Substitutions in a minibinder against a phosphoribosyltransferase domain-containing protein

The target, a phosphoribosyltransferase domain-containing protein: MERAFTDRAEAGRALASLLGAYAHRSDVVVLALPRGGVPVGFEVARMLGAPLDVLVVRKLGVPWQPELAMGAIASGGALYIDDELVREIGLPQAAFDRVLASERAELERREQSYHAQHRAPVEIERRIAIVVDDGVATGASMKAAVRALRTRQPAKIVAALPVAPPGAAKTLEEDVDEFVCALTPANFHAVGQFYADFSETTDDDVRALLAQAGPRGTI

The starting minibinder, 63 residues long: SENLRRFVVFFYKYLRGALARGELSADDFVADAMRIAREIGLSDATEDIIRDIYDEMKEIYEQ

Co-folded model of the target and the binder:
Amino acid sequence: MERAFTDRAEAGRALASLLGAYAHRSDVVVLALPRGGVPVGFEVARMLGAPLDVLVVRKLGVPWQPELAMGAIASGGALYIDDELVREIGLPQAAFDRVLASERAELERREQSYHAQHRAPVEIERRIAIVVDDGVATGASMKAAVRALRTRQPAKIVAALPVAPPGAAKTLEEDVDEFVCALTPANFHAVGQFYADFSETTDDDVRALLAQAGPRGTI
Amino acid sequence: SENLRRFVVFFYKYLRGALARGELSADDFVADAMRIAREIGLSDATEDIIRDIYDEMKEIYEQ
């Protein structure tokens, strides 16, 4: 029997129990991939005594084939570029700039939708960044997030997931310093399969959880 | 996938070379791309998809 979570909050508490080495440290931050990662990250941050923030990520898709990423951007001006791919395709600078500008505008819109007024962003530089989601299937979104996050110079990146397929650790091994996962079921078809309640996390849910974390993301 | 990355890189290199030589038609591009897609086992390629690729790439490289 695959162990199931009642909901994302329970999954977050289960995940936090594996992160005890990071509990009650002043150099740890929890970064949740919106939207479904936020309820998970809230419980992790609460149990570790660490600040919580969202990490909004946008992939920079190759024109006409956006499923192939040539880079990623994330909160705080992070910009990762797959220099080898960009060089190999020889994309004109104007075309790259158009993709970047479009994705930056969308990233800013999403960040503004999540943050209450006067909320200071959590500091990432030289911190241990624990990046959470409600699970991964292919790992593509997590990979984009951690590659962009690396450009903000955290001391360490930990990918932490309640559920992932076998081999997710291998997929991310070149991008993260540590991979923590509560459940790695052999018969993995979708993240929601392992949740009794996997209803949509809304923008209002995200805003409410961030507001509970307070002005500096502490709970 | 690895095949998608290889396919995309091939098409950009091909288009860039053809634009540099001033020798580019949609029909010739589609025919070559379909032949190569079959040779490398990229079974999801269709002429319609490849024509869309050609049109977008031509627009990019002509700006």
């Amino acid at each position: 029997m695959e162990r199931a979570f009642t909901d994302r909050a329970e999954a977050g508490r289960a995940l936090a129990s594996l992160l005890g080495a990071y509990a009650h440290r002043s150099d740890v931050v929890v970064l949740a991939l919106p939207r479904g990662g936020v309820p998970v990250g809230f419980e992790v941050a609460r149990m570790l005594g660490a600040p919580l923030d969202v990490l909004v990520v946008r992939k920079l898709g190759v024109p006409w084939q956006p499923e192939l990423a040539m880079g990623a951007i994330a909160s705080g001006g992070a910009l990762y570029i797959d220099d080898e791919l960009v060089r190999e395709i020889g994309l004109p600078q104007a075309a790259f700039d158009r993709v970047l500008a479009s994705e930056r505008a969308e990233l800013e819109r999403r960040e503004q939708s999540y943050h209450a007024q006067h909320r200071a962003p959590v500091e990432i530089e030289r911190r241990i960044a624990i990046v959470v989601d409600d699970g991964v299937a292919t790992g593509a979104s997590m990979k984009a997030a951690v590659r962009a996050l690396r450009t903000r110079q955290p001391a360490k990146i930990v990918a932490a997931l309640p559920v992932a397929p076998p081999g997710a650790a291998k997929t991310l091994e070149e991008d993260v310093d540590e991979f923590v996962c509560a459940l790695t079921p052999a018969n993995f078809h979708a993240v929601g399969q392992f949740y009794a309640d996997f209803s949509e996390t809304t923008d209002d849910d995200v805003r409410a959880l961030l507001a509970q974390a307070g002005p500096r993301g502490t709970i | 996938s690895e095949n998608l990355r290889r396919f995309v890189v091939f098409f950009y290199k091909y288009l860039r070379g053809a634009l540099a030589r001033g020798e580019l038609s949609a029909d010739d591009f589609v025919a070559d791309a379909m032949r190569i897609a079959r040779e490398i086992g990229l079974s999801d390629a269709t002429e319609d998809i490849i024509r869309d690729i050609y049109d977008e790439m031509k627009e990019i490289y002509e700006q």

The site is built mainly from two stretches of the target. One is a loop carrying V62, P63, W64, Q65, E67 and L68. The other runs from D82 through the helical residues E84, L85, E88 and I89 into a loop of G90, L91 and P92, with A95 and R98 on the helix beyond.

The binder meets this surface with helices 1 and 3. On helix 1, R5 forms salt bridges with target D82 and E88, V8 lies against target W64, Q65 and L68, and Y12 reaches both stretches. On helix 3, I53 and E56 touch target W64, while I60 and Y61 meet target P92. All structures and binding changes here come from a computer's prediction of each complex, not from measurement.

1. Y12F+I36E leaves predicted binding about level with the starting design, which remains the parent sequence. On binder helix 1, Y12 sits against target V62, W64, I89 and L91 and hydrogen bonds to the backbone of P63. Phenylalanine keeps those nonpolar contacts but has no hydroxyl for the bond. Binder position 36, on helix 2, makes no lasting contact with the target as either residue. Unless the two substitutions offset each other, the hydroxyl appears dispensable here.

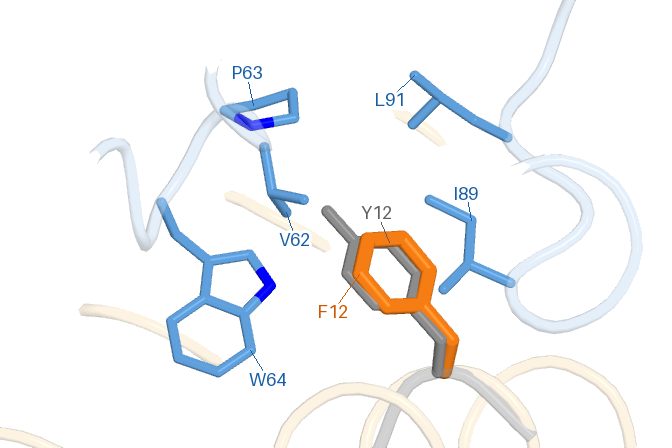
Binder substitution Y12F, with the old side chain in gray, the new one in orange, and target V62, P63, W64, I89 and L91 in blue. Throughout, dashed lines are the polar contacts of just the one model drawn; only those that persist from model to model count as bonds in the text.

2. E56Q is predicted to strengthen binding. The glutamate on binder helix 3 rests against target W64 and hydrogen bonds to its backbone; glutamine stays against W64 but lacks the bond in this model. Helix 1 also adjusts, with binder L4 gaining target E67 and L68, and binder Y12 trading target V62 for E88. A neutral amide may be easier than a carboxylate to place beside a tryptophan in a rather acidic site. E56Q is carried forward into the parent sequence.

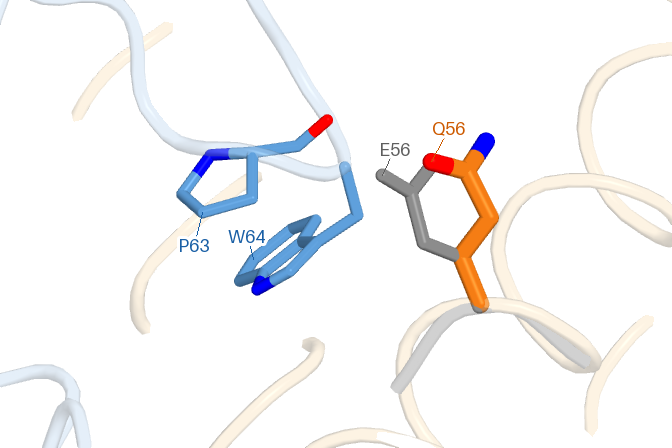
Binder substitution E56Q beside target P63 and W64.

3. With Y61F, the variant comes out behind in the prediction. Near the end of binder helix 3, Y61 touches target W64 and P92 and hydrogen bonds to the backbone of I89. Phenylalanine lies against W64, G90 and P92 without that bond, and binder I60 picks up target W64. In this background, the added contacts apparently do not make up for removing the hydroxyl. The parent sequence keeps Y61.

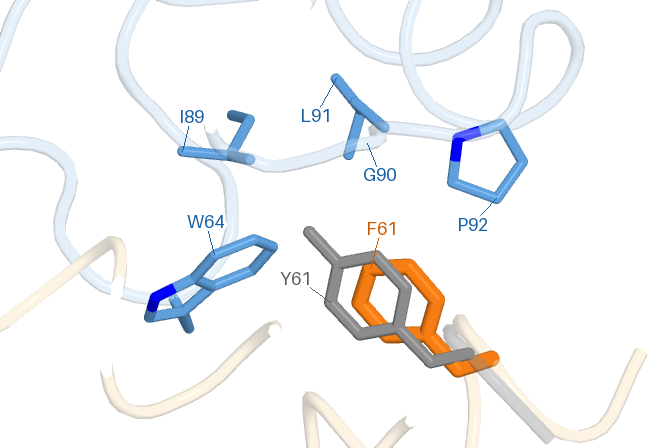
Binder substitution Y61F among target W64, I89, G90, L91 and P92.

4. M57I is predicted to weaken binding and is not kept. This residue on binder helix 3 touches target W64 both before and after, so the contacts alone do not explain the loss. Possibly the flexible, unbranched methionine follows the indole surface better than a side chain that branches next to the backbone.

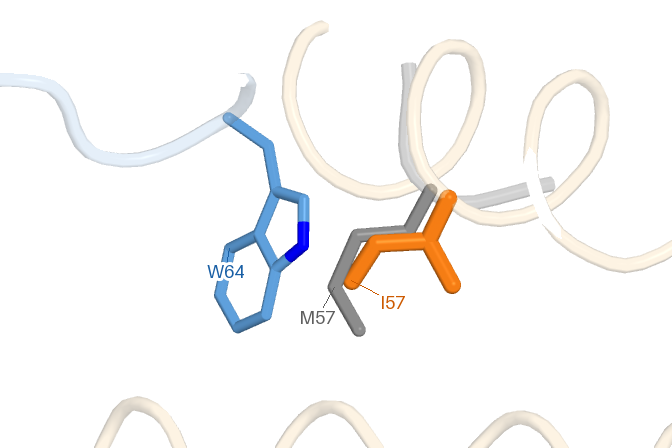
Binder substitution M57I next to target W64.

5. Y12D falls far behind the parent sequence in the prediction and is dropped. In the parent, binder Y12 lies across target E88, I89 and G90; with aspartate, the binder cannot be placed reliably, so there are no new contacts to read. The likely trouble is that a broad ring gives way to a short, negatively charged group, facing nonpolar I89 and acidic E88.

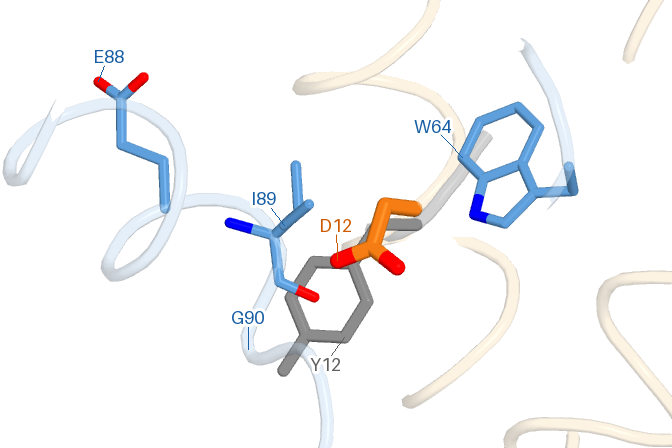
Binder substitution Y12D with target W64, E88, I89 and G90.

6. Y61V is predicted to diminish binding sharply, so the parent sequence stands. The binder's tyrosine spans target W64 and P92 and bonds to the I89 backbone, whereas the valine variant has no trustworthy bound arrangement. The loss is larger than with phenylalanine in the same background, which suggests that the reach and flat surface of the ring matter beyond the hydroxyl.

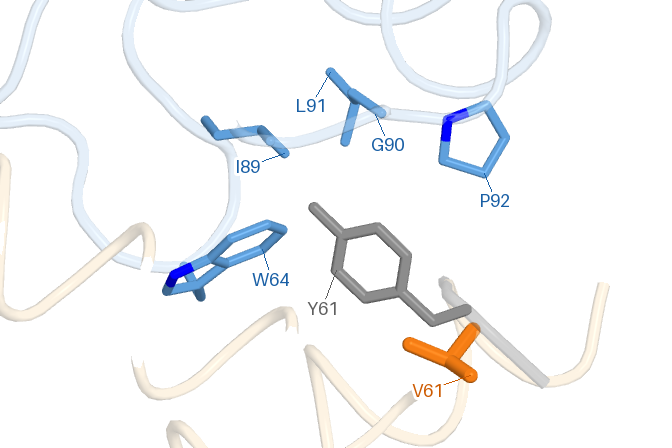
Binder substitution Y61V with target W64 and the I89 to P92 segment.

7. M57L comes out behind in the prediction and is set aside. Leucine, like methionine, touches target W64, but the contacts around that tryptophan shift: binder I60 gains it and binder F11 loses it. Both branched replacements have now fared worse, so position 57 probably depends on the shape of methionine as well as on its hydrophobicity.

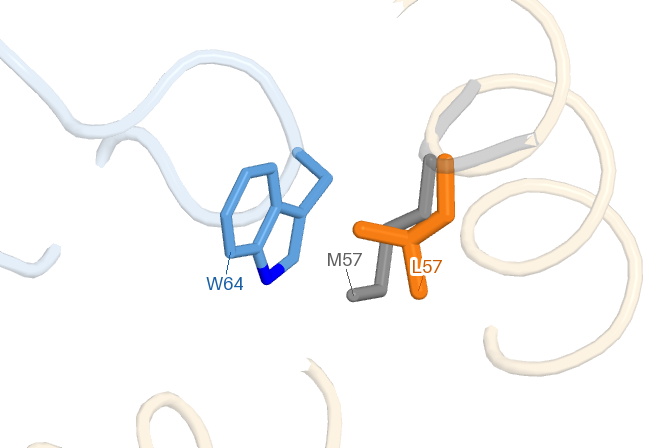
Binder substitution M57L next to target W64.

8. R5S+V8S is predicted to weaken binding greatly and is not carried forward. In the parent sequence, binder R5 lies along target L68 and L85 and pairs its charge with D82 and E88, while binder V8 meets target W64, Q65 and L68. The variant's position on the target is uncertain. Serine is presumably too short and polar to replace these helix 1 contacts, though the loss cannot be assigned to either substitution alone.

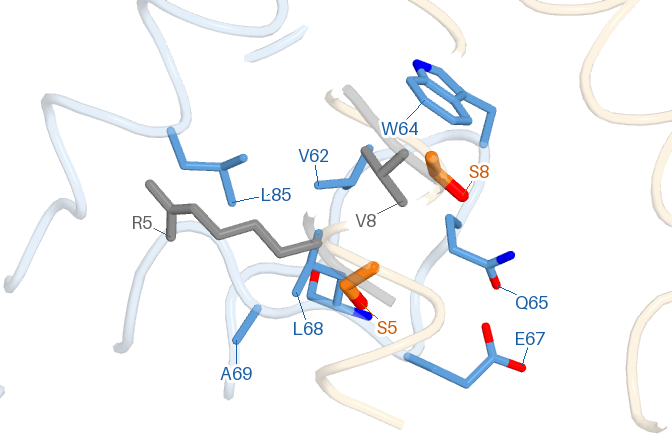
Binder substitutions R5S+V8S, overlaid on the parent's pose, with target V62, W64, Q65, E67, L68, A69 and L85.

9. For V8Y+F11I, the prediction is a steep drop in binding, and the parent sequence is unchanged. Both helix 1 residues touch target W64 in the parent, and V8 also meets target Q65 and L68. No dependable complex emerges for the variant. Tyrosine may crowd a space suited to valine, or isoleucine may fit poorly beside the tryptophan; this pair does not separate the two effects.

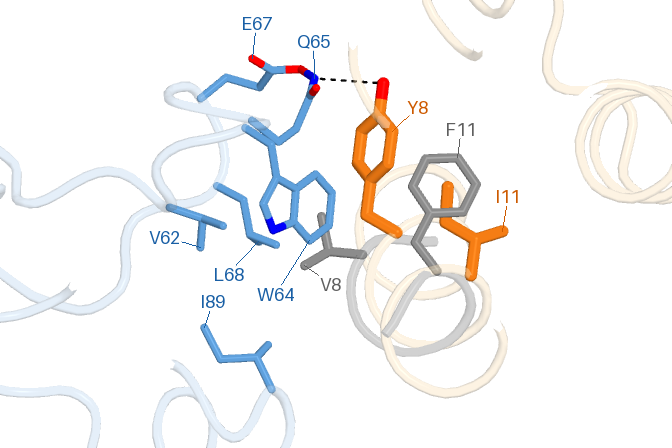
Binder substitutions V8Y+F11I with target V62, W64, Q65, E67, L68 and I89.

10. F11L+I53G is predicted to boost binding. On binder helix 1, leucine keeps the phenylalanine's contact with target W64, while on helix 3, glycine only grazes the tryptophan that isoleucine rested against. Elsewhere, binder Y12 regains target V62 and its hydrogen bond to the P63 backbone, and binder K13 reaches target E88. Binder L4 loses target Q65 and L68, and binder V8 loses W64. One reading is that less bulk around W64 lets the target loop settle more comfortably against the two helices, although neither substitution can be credited alone. Both join E56Q in the parent sequence.

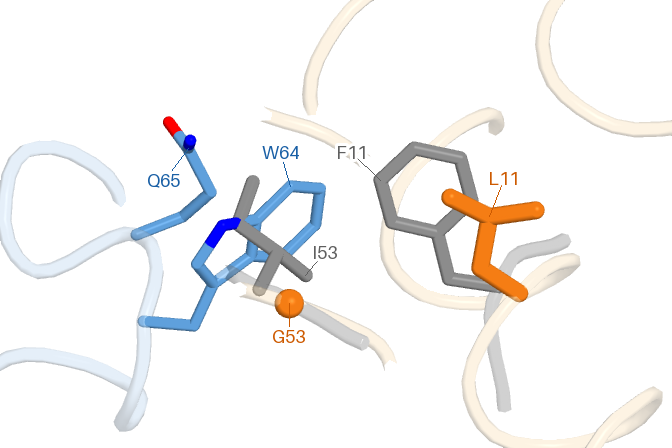
Binder substitutions F11L+I53G beside target W64 and Q65.

11. Y12M comes out far behind the new parent sequence in the prediction and is rejected. Methionine still touches target V62 and I89 but cannot supply the tyrosine's bond to the P63 backbone. Binder I49 also loses its packing and backbone hydrogen bond with target W64, while binder L4 gains target Q65. Since phenylalanine was tolerated earlier without the hydroxyl, the missing rigid ring is the more plausible cause.

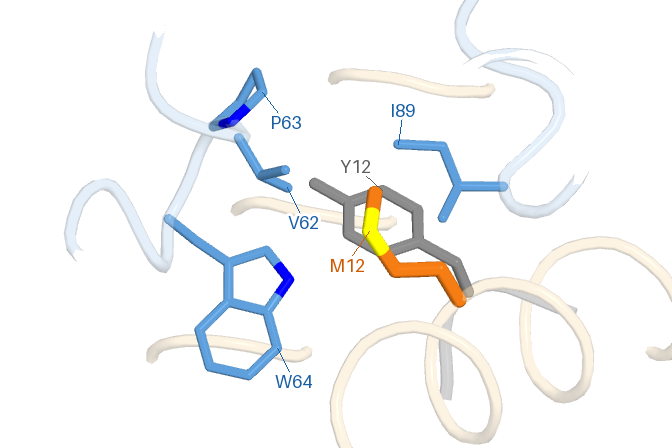
Binder substitution Y12M among target V62, P63, W64 and I89.

12. V9N+Y12I is predicted to diminish binding severely, and neither substitution is kept. On binder helix 1, N9 hydrogen bonds to target E88, which valine simply lay against. Binder I12 touches target W64 and I89, giving up V62 and the bond to P63. Binder L4 and V8 gain contacts with the target loop, but K13 leaves target E88, and the hydrogen bonds from binder R16 to target I89 and from binder I49 to target W64 disappear. The result fits a need for a ring at position 12, though V9N may contribute.

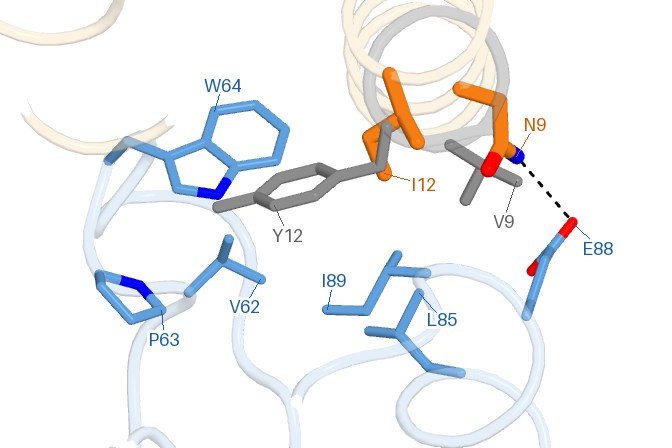
Binder substitutions V9N+Y12I with target V62, P63, W64, L85, E88 and I89.

13. I49S makes essentially no difference to predicted binding, so the parent sequence keeps isoleucine. This residue on binder helix 3 touches target W64 and hydrogen bonds to it through its own backbone. Serine gives up the packing but preserves the bond, and binder I60 gains target A95. A main-chain bond needs no particular side chain, which may explain the tolerance.

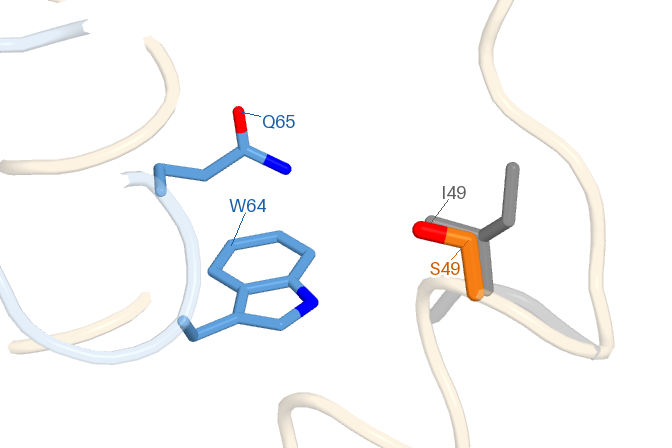
Binder substitution I49S beside target W64 and Q65.

14. The prediction puts V8S+I60V far behind, and the pair is discarded. Binder V8 fits against target Q65 and L68, whereas S8 instead makes a backbone hydrogen bond to target W64. On binder helix 3, V60 keeps the isoleucine's contacts with target P63 and P92 and adds W64 and A95. Meanwhile, binder Y12 loses target V62 and its bond to P63, and binder K13 loses target E88. V8S has now appeared in two large predicted losses, which casts suspicion on it, but neither variant isolates it.

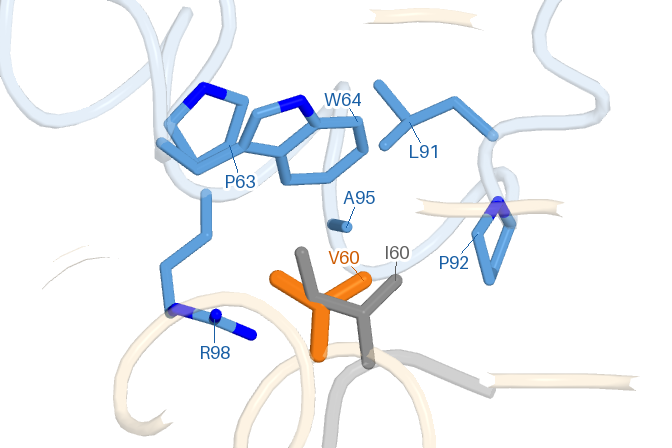
Binder substitution I60V with target P63, W64, L91, P92, A95 and R98.

15. Y61F, made on the current parent sequence, comes out ahead in the prediction and is carried forward. Binder Y61 hydrogen bonds to the target I89 backbone and touches P92; phenylalanine gives up the bond and lies against target G90 and P92. Much the same exchange was unfavorable in variant 3, so the local contacts do not explain the reversal. The backgrounds differ only by F11L+I53G, which may seat the binder so that a plain ring suits this loop better.

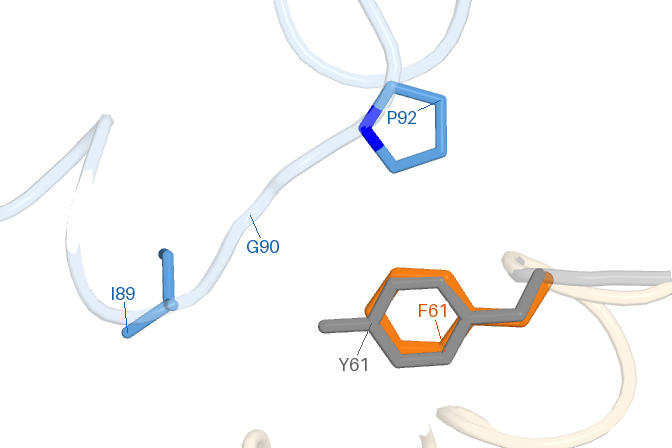
Binder substitution Y61F beside target I89, G90 and P92.

16. Y12W+Q56F is predicted to weaken binding by a wide margin, leaving the parent sequence as it is. In the parent, binder Y12 meets target V62 and I89 and bonds to the P63 backbone, while binder Q56 touches target W64 and, in this background, bonds to its backbone. The variant cannot be positioned with confidence. Tryptophan may be too bulky for position 12, and phenylalanine at 56 has no amide for hydrogen bonding; either or both could be responsible.

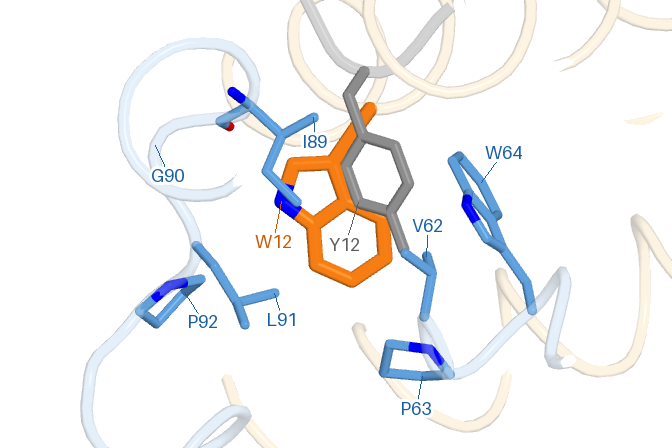
Binder substitution Y12W with target V62 to W64 and I89 to P92.

17. With V8W+K13Y, predicted binding falls steeply, and the variant is not adopted. On helix 1 of the parent sequence, V8 sits against target Q65 and L68, and K13 lies beside target E88. The modelled complex is too uncertain to show what the new side chains touch. An indole could overfill the space at position 8, and tyrosine removes a positive charge near an acidic residue, but their separate effects are unknown.

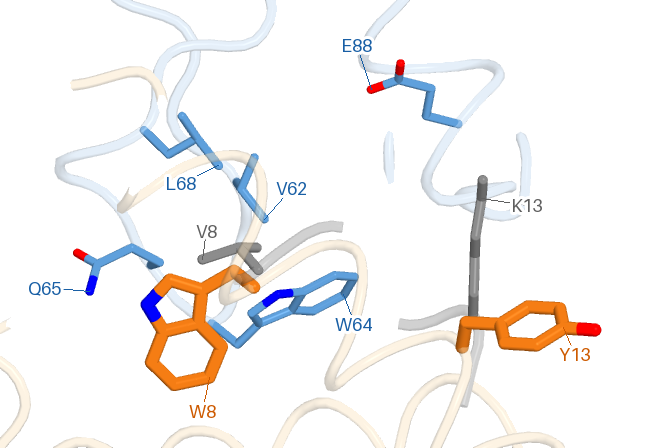
Binder substitutions V8W+K13Y with target V62, W64, Q65, L68 and E88.

The best design overall is variant 15, which carries F11L+I53G+E56Q+Y61F. It comes out far ahead of the starting design in the prediction, with a confidently modelled interface.

Its sequence: SENLRRFVVFLYKYLRGALARGELSADDFVADAMRIAREIGLSDATEDIIRDGYDQMKEIFEQ

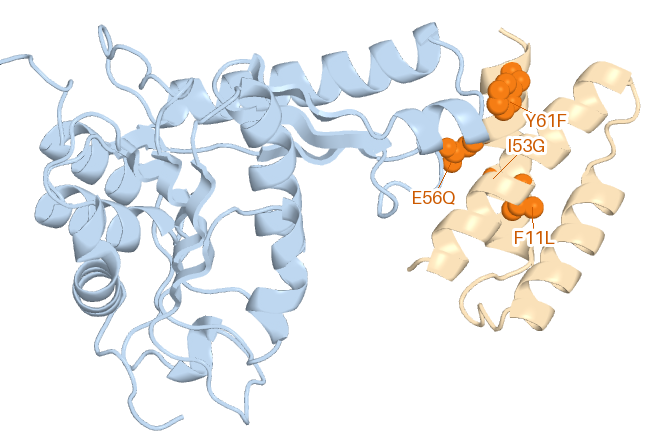
The whole final complex, with the target in pale blue, the binder in pale orange, and the side chains that differ from the start as orange spheres.

Against this target, the predictions favor a binder that surrounds target W64 without crowding it. That means methionine over either branched replacement at binder position 57, neutral glutamine over glutamate at 56, and the smaller pair L11 and G53, which were only tested together. Binder position 49 bonds to W64 through its backbone and accepts serine.

The predictions also favor aromatic rings at binder positions 12 and 61. Y12 bridges target V62 and I89, and phenylalanine is the only replacement tried that appears tolerated. Position 61 lies against target P92, and the choice between phenylalanine and tyrosine there depends on the rest of the binder, so it is worth retesting after other substitutions. Aspartate or methionine at 12 and valine at 61 are the clearest things to avoid.

On the weaker evidence of paired substitutions, the predictions favor keeping a compact, nonpolar valine at binder position 8 against target Q65 and L68, avoiding both serine and large aromatics, and keeping the binder's basic R5 and K13 facing the target's acidic D82 and E88.